# Nanobody changes against a DRBM domain-containing protein from Sistotremastrum

Target, a DRBM domain-containing protein (possibly one domain of the full protein): MPGQTEWQRFQALIRAHQFQTDDYLNKLNELAQQNHINLTWNDTSDGPSHDKLWQSYPTVGGEALGKFLQAAANRQAARGLSAREVYSQIRGL

Starting nanobody, with residues numbered sequentially along the chain: EVQLVESGGGLVQTGDSLRLSCAASGSISTESVYAWFRQAPGKQRELVARVDGDDVPYYADFAKVRFTISRDTAKQTVYLQMSSLRPEDTAVYYCAVLEGETLYWGQGTQVTVSS

The predicted pose of the binder on its target:
Amino acid sequence: MPGQTEWQRFQALIRAHQFQTDDYLNKLNELAQQNHINLTWNDTSDGPSHDKLWQSYPTVGGEALGKFLQAAANRQAARGLSAREVYSQIRGL
Amino acid sequence: EVQLVESGGGLVQTGDSLRLSCAASGSISTESVYAWFRQAPGKQRELVARVDGDDVPYYADFAKVRFTISRDTAKQTVYLQMSSLRPEDTAVYYCAVLEGETLYWGQGTQVTVSS
Repeated sequence: MPGQTEWQRFQALIRAHQFQTDDYLNKLNELAQQNHINLTWNDTSDGPSHDKLWQSYPTVGGEALGKFLQAAANRQAARGLSAREVYSQIRGL
Repeated sequence: EVQLVESGGGLVQTGDSLRLSCAASGSISTESVYAWFRQAPGKQRELVARVDGDDVPYYADFAKVRFTISRDTAKQTVYLQMSSLRPEDTAVYYCAVLEGETLYWGQGTQVTVSS
């Protein structure tokens, strides 16, 4: 698919693959790896150790996708929420 | 350095509306992502809404019907219009801006909704 960005290619892959589980983080990482899409997760945290908030959003092919920013009490949960938003938005759910 | 100041919070009754504002100081790209978060007593801070550089909004499920996020790029200001407020909306509401790789937070504004 000449002329497409990696993010455009990843969107097409997501539209073509209905996940059968709600483990969206693992499934997106797996889909990206299998299709040679460079998917990474940008994580930050703030707050005191007893009330720390983690934030996460993806980067695909060097394109930072801050519009999928999510937050949670731990890093994996923040990534999971962001991954769910990517999947849901692209699939029209 | 970016500084964020929220305003518009207060004590209101169930069914009332409030408009929260958040003004950003410093230089902010028009591509930055603005967001509102909230933290109710004893709960984790949660995303309410965000709006990106193309003014495309996202809402948490609880906010989709009753809340509207918008921004004024010239004023570097983001708004949260809240309607049909309920006691469970009682929280400190925080503004956040993702500028580049840095997430900046405001100090928060209290919204209290009485029965």

Every structure and every binding effect described here is computed from structural models, and none has been measured.

## E101->G

According to the prediction, E101->G makes the binder far better at holding the target. E101 sits in CDR3, the third binding loop, where its acidic side chain only grazes the target's Y57. G101 has no side chain and touches Y57 just as lightly. Elsewhere, the binder's framework residue Q44 now packs against the target's L53. That single new contact hardly accounts for so large an effect. Glycine's small size and flexibility may let the loop settle better, but this is an inference. The change is kept, and G101 becomes part of the parent sequence.

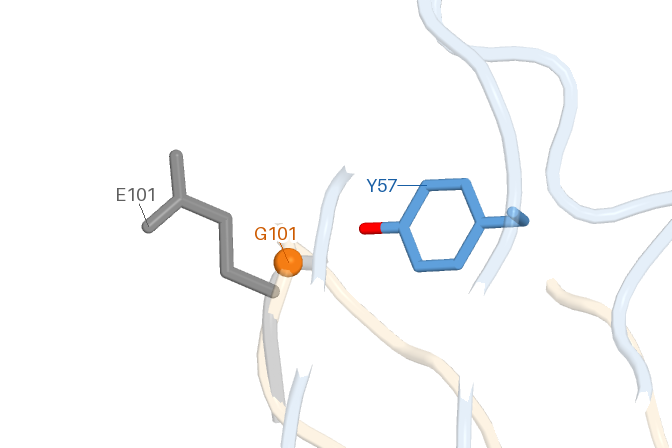
Close-up of E101->G near the target's Y57, with the old side chain in gray, the new residue in orange and the target in blue. In every panel, a dashed line is a polar contact in that particular model; the text follows the consensus of the predictions, so the two can differ.

## V33->Y

Introduced into the parent sequence, V33->Y produces a large predicted loss in binding to the target. V33 belongs to CDR1, where its small, greasy side chain rests against the target's G66. For Y33 the model finds no placement it can trust, so there are no new contacts to compare. Tyrosine is much bulkier than valine, and a likely reason is that the space beside G66 is too tight for it. The parent sequence keeps V33.

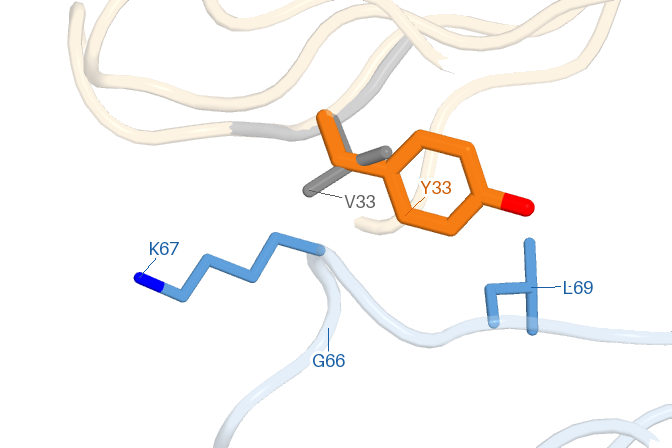
Close-up of V33->Y laid onto the earlier design's pose, with the target's G66, K67 and L69.

## G101->V

The G101->V variant is built from the parent sequence. Toward the target, it is predicted to be much the weaker binder. This change puts a side chain back at position 101 in CDR3, this time a branched, greasy one. V101 makes no more of the target's Y57 than G101 does, and two contacts disappear elsewhere: Q44 against L53, and Y58 against Q70. Valine is bulkier and stiffer than glycine, which may disturb the loop, though the lost contacts alone don't prove it. G101 stays.

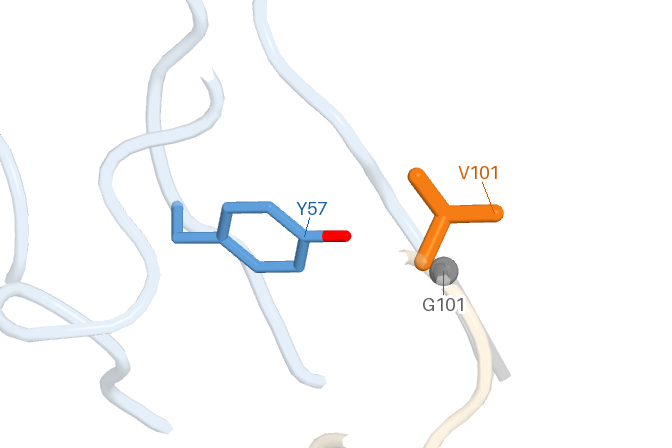
Close-up of G101->V near the target's Y57.

## V33->Q

One would expect the V33->Q variant, compared with the parent sequence, to bind the target far more weakly. The change replaces the CDR1 valine that packs on G66 with a longer, polar side chain. Again the modelled complex is too uncertain to read contacts from. Glutamine is both larger than valine and less at ease in a greasy contact, and either property could be at fault. The parent sequence is unchanged.

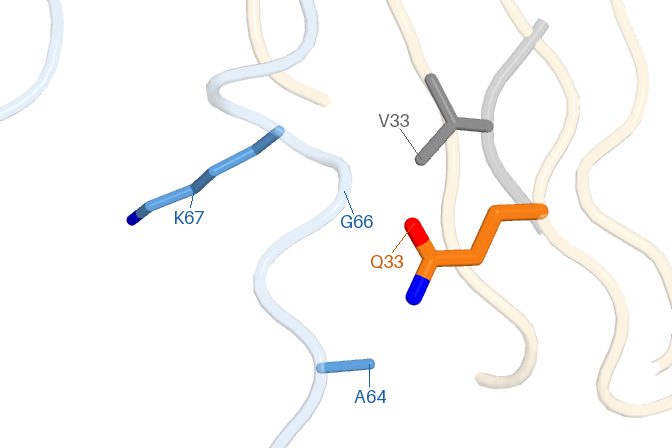
Close-up of V33->Q with the target's A64, G66 and K67.

## Y58->V

The Y58->V variant probably binds much less strongly. Y58 lies in CDR2, where it hydrogen-bonds to the target's Q70 and packs against both Q70 and E85. Valine has no ring to cover these two residues and no polar group to hydrogen-bond with them. The prediction doesn't settle on a dependable arrangement for V58, so the loss of those contacts is the probable reason rather than an observed one. Y58 stays in the parent sequence.

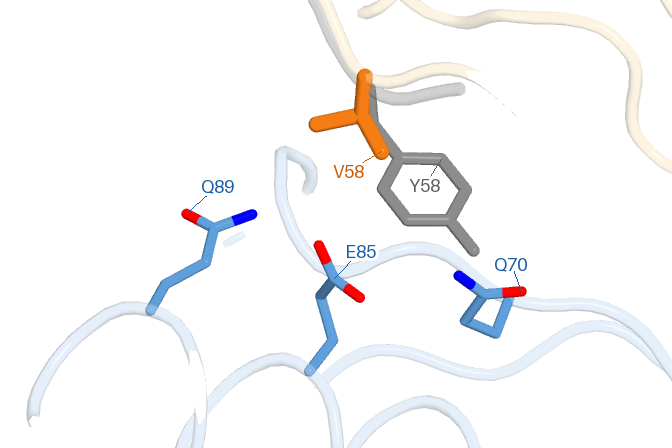
Close-up of Y58->V with the target's Q70, E85 and Q89.

## L98->I

Swapping in L98->I is predicted to leave the nanobody a far weaker binder of the target. L98 is a CDR3 residue that packs on the target's Y57. I98 still does so, and also reaches G66 and L69. Around it, V33 gains packing on K67, F37 gains packing on L69, and the backbone of G101 hydrogen-bonds to Y57. Against this, Q39 loses its hydrogen bond to D51, and W105 no longer packs on D46.

More contacts appear than vanish, so the contact list doesn't explain the result. Isoleucine is as greasy as leucine but branches differently, so shape may matter here. L98 is retained.

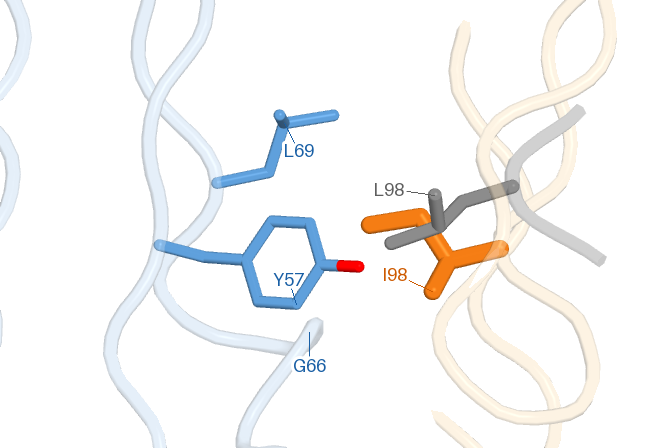
Close-up of L98->I with the target's Y57, G66 and L69.

## V33->I

According to the prediction, V33->I makes the binder far worse at holding the target. This is a gentle change on paper: isoleucine is just as greasy as valine and only one carbon larger. Even so, the model gives no reliable position for I33, whereas V33 packs on the target's G66. Since tyrosine, glutamine and isoleucine are all larger than valine, limited room is an explanation that fits all three. V33 remains in place.

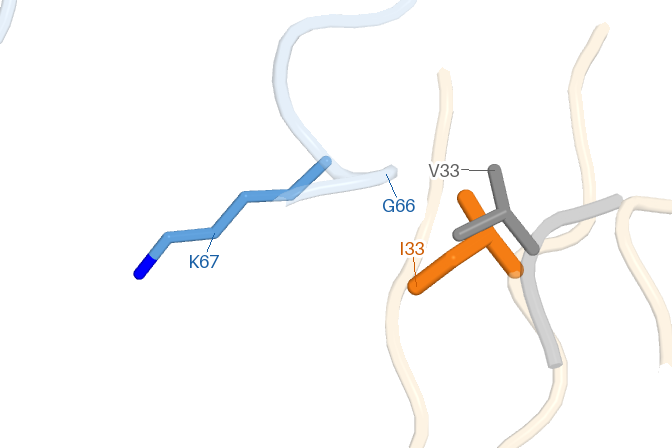
Close-up of V33->I with the target's G66 and K67.

## Y58->I

Introduced into the parent sequence, Y58->I produces a large predicted loss in binding to the target. In CDR2, Y58 hydrogen-bonds to Q70 and packs on Q70 and E85. I58 leaves both and packs on K67 and Q89 instead. The framework contacts shift too: F37 trades L53 for L69, W105 gains a hydrogen bond to D46, Q39 loses its hydrogen bond to D51, and R45 loses its salt bridge with D46. Isoleucine lacks tyrosine's aromatic ring and polar group, which probably explains why it doesn't hold the Q70 and E85 site. Y58 stays.

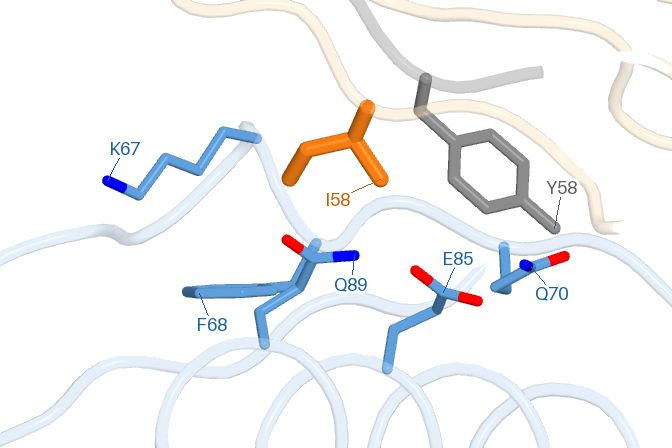
Close-up of Y58->I with the target's K67, F68, Q70, E85 and Q89.

## R50->Y

The R50->Y variant is built from the parent sequence. Toward the target, it is predicted to be much the weaker binder. R50, in CDR2, uses its side chain to hydrogen-bond to the backbone of K67 and L69, packs on K67 and F68, and forms a salt bridge with E85. Y50 keeps the hydrogen bond to the backbone of K67 and packs on K67 and L69, but the bond to L69's backbone and the salt bridge are gone. Tyrosine carries no positive charge to pair with the acidic E85, a likely part of the loss. R50 is kept.

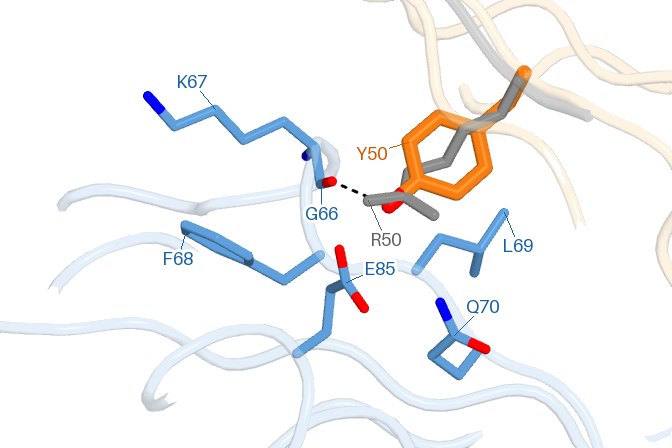
Close-up of R50->Y with the target's G66, K67, F68, L69, Q70 and E85.

## Y58->W

One would expect the Y58->W variant, compared with the parent sequence, to bind the target more tightly. The CDR2 side chain still packs on Q70 and E85, but its hydrogen bond moves from Q70 to E85. Neighboring R50 pays a price, losing its packing on K67 and its salt bridge with E85. Tryptophan is a larger aromatic than tyrosine and can still hydrogen-bond, which may outweigh what R50 gives up. The change is kept, so the parent sequence now carries W58 and G101.

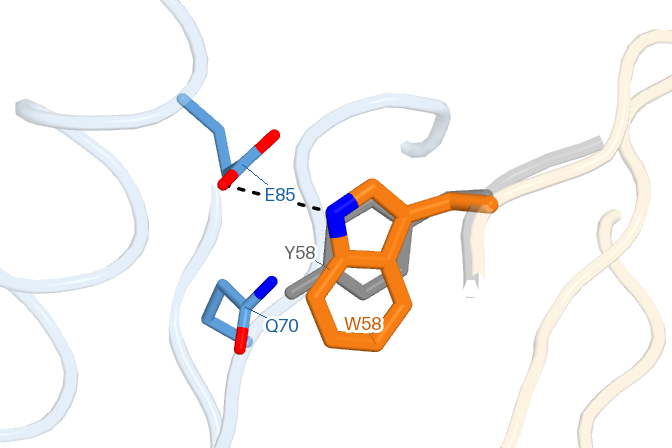
Close-up of Y58->W with the target's Q70 and E85.

## L98->D

The L98->D variant probably binds much less strongly. In the current parent sequence, L98 in CDR3 packs on Y57 and G66. D98 stays against Y57 and adds a hydrogen bond to it, but loses G66. Nearby, L47 gains packing on L69, and R50 regains packing on K67. These gains evidently don't compensate in the prediction. A plausible reason is that a charged side chain is a poor substitute for a greasy one in this packed spot. L98 stays.

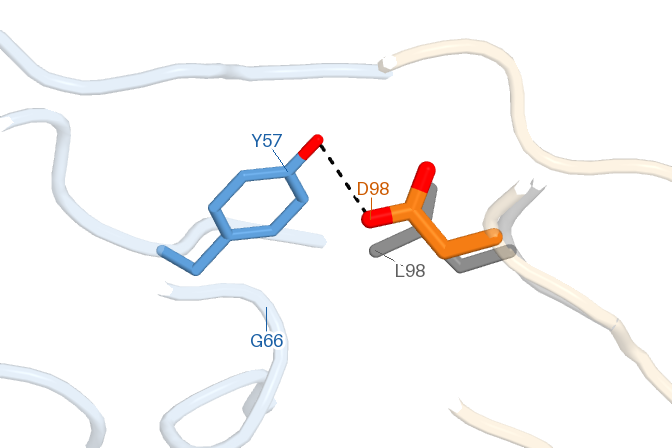
Close-up of L98->D with the target's Y57 and G66.

## L98->F

Swapping in L98->F is predicted to leave the nanobody a far weaker binder of the target. Phenylalanine is greasy like leucine, but larger and flat. Where L98 packs on Y57 and G66, F98 has no position the model can vouch for, and its contacts can't be compared. Greasiness alone is evidently not enough at this position, and the ring's size or shape may be the obstacle. The parent sequence keeps L98.

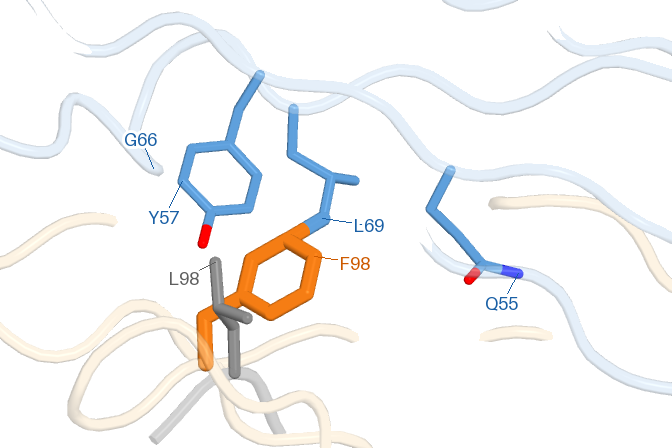
Close-up of L98->F with the target's Q55, Y57, G66 and L69.

## V33->Y, with W58 in place

According to the prediction, V33->Y makes the binder far worse at holding the target. The same change is seen earlier, but the parent sequence now has W58 in CDR2. V33 still packs on G66, and Y33 still can't be placed with any certainty. The new tryptophan doesn't make tyrosine acceptable in CDR1, which again fits a shortage of room near G66. V33 stays.

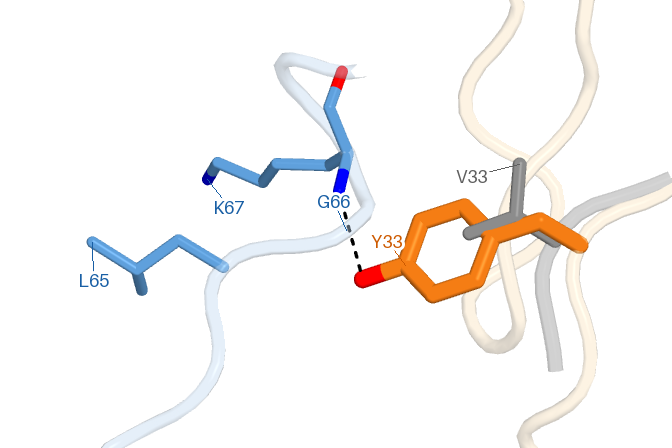
Close-up of V33->Y with the target's L65, G66 and K67.

## R50->K

Introduced into the parent sequence, R50->K produces a predicted gain in binding to the target. Beside W58, R50 hydrogen-bonds to the backbone of K67 and packs on F68 and L69. K50 gives up that packing, but its side chain hydrogen-bonds to the backbone of both K67 and L69 and forms a salt bridge with E85. In return, W58 loses its hydrogen bond to E85. Lysine keeps the positive charge in a slimmer side chain, and the restored pairing with E85 is a likely source of the gain. The change is kept, and the parent sequence now carries K50, W58 and G101.

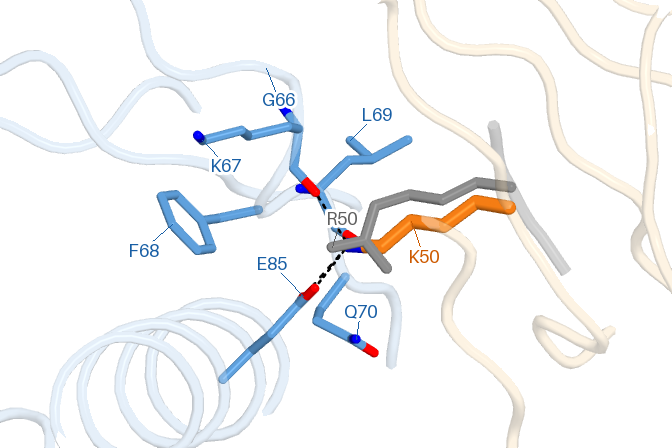
Close-up of R50->K with the target's G66, K67, F68, L69, Q70 and E85.

## W58->M

The W58->M variant is built from the parent sequence. Toward the target, it is predicted to be the weaker binder. W58 packs firmly on Q70 and E85, while M58 makes only faint contact with either. The framework residue L47 also loses its packing on Q70. Methionine is greasy and fairly long, but it has no aromatic ring, which probably explains the thinner coverage. W58 stays.

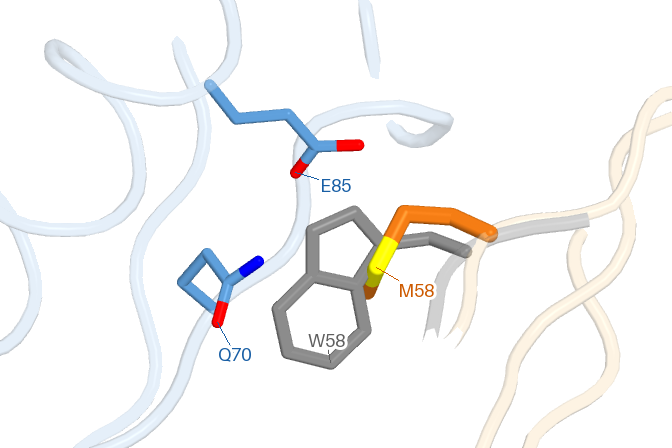
Close-up of W58->M with the target's Q70 and E85.

## L103->Q

One would expect the L103->Q variant, compared with the parent sequence, to bind the target about as tightly. L103, near the end of CDR3, packs on the target's Q55. Q103 keeps that packing and adds a hydrogen bond to Q55, a natural pairing of two polar side chains. L98 also gains packing on L69. On the other side, Q44 loses its hydrogen bond to the backbone of K52 and its packing on L53, and W105 loses its packing on D46. Gains and losses may roughly cancel. With no clear advantage, the change isn't carried forward.

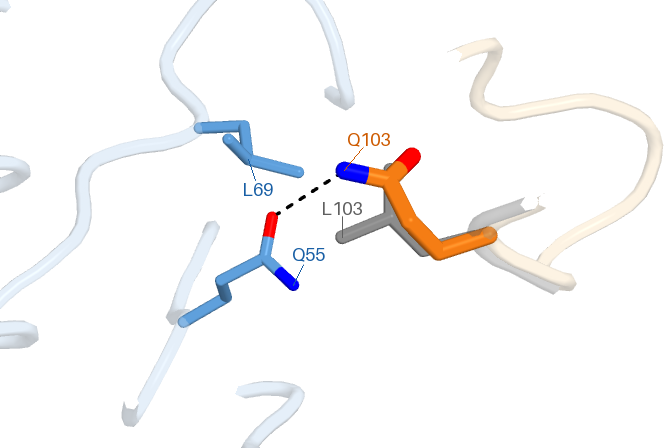
Close-up of L103->Q with the target's Q55 and L69.

## L103->F

The L103->F variant probably binds about as strongly. F103 keeps the packing on Q55 and extends it to L69, as might be expected of a larger greasy side chain. Q44 loses its packing on L53, which may offset the addition. The parent sequence keeps L103.

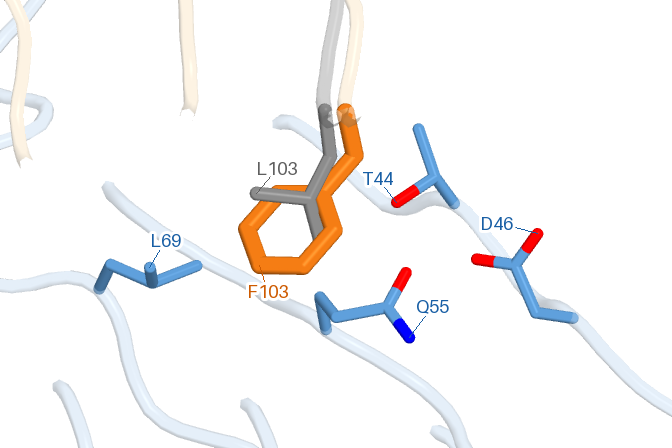
Close-up of L103->F with the target's T44, D46, Q55 and L69.

## The final design

The best design carries three changes from the start, E101->G, Y58->W and R50->K, and is predicted to bind the target far more strongly than the starting nanobody.

Final nanobody: EVQLVESGGGLVQTGDSLRLSCAASGSISTESVYAWFRQAPGKQRELVAKVDGDDVPWYADFAKVRFTISRDTAKQTVYLQMSSLRPEDTAVYYCAVLEGGTLYWGQGTQVTVSS

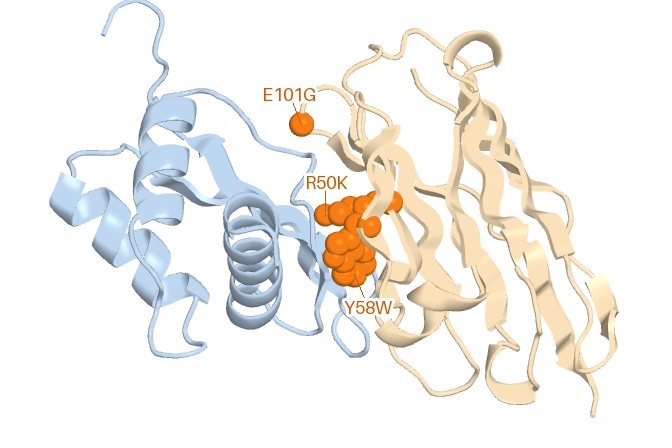
The whole final complex, with the target in pale blue, the binder in pale orange and the side chains that differ from the start as orange spheres.

## What this target wants from a binder

The predictions favor a small, greasy residue at position 33, against the target's G66. Valine is the only one that holds up: isoleucine, glutamine and tyrosine all fare far worse, so anything larger is best avoided.

Position 58 calls for a broad aromatic side chain over Q70 and E85. Tryptophan is favored over tyrosine, while valine, isoleucine and methionine all lose ground.

Position 50 needs a positive charge near E85 and a side chain that can hydrogen-bond to the backbone of the K67 to L69 loop. Lysine is favored over arginine, at least with W58 beside it, and uncharged tyrosine is much worse.

Position 98 favors leucine, packed on Y57 and G66. Isoleucine, phenylalanine and aspartate are all far worse, so neither greasiness nor contact with Y57 is sufficient. The isoleucine result remains unexplained by its contacts.

At position 101, the predictions favor glycine over both glutamate and valine. The side chains barely meet the target, so the benefit probably lies in the loop itself. Position 103 is more tolerant: leucine, glutamine and phenylalanine all pack on Q55 and come out about equal.

The framework also contributes to the final interface. R45 forms a salt bridge with D46, Q39 hydrogen-bonds to D51, Q44 hydrogen-bonds to the backbone of K52, and F37 and W105 both pack on L53. None of these residues is changed in any step, so their individual importance is untested, but keeping them is the cautious choice.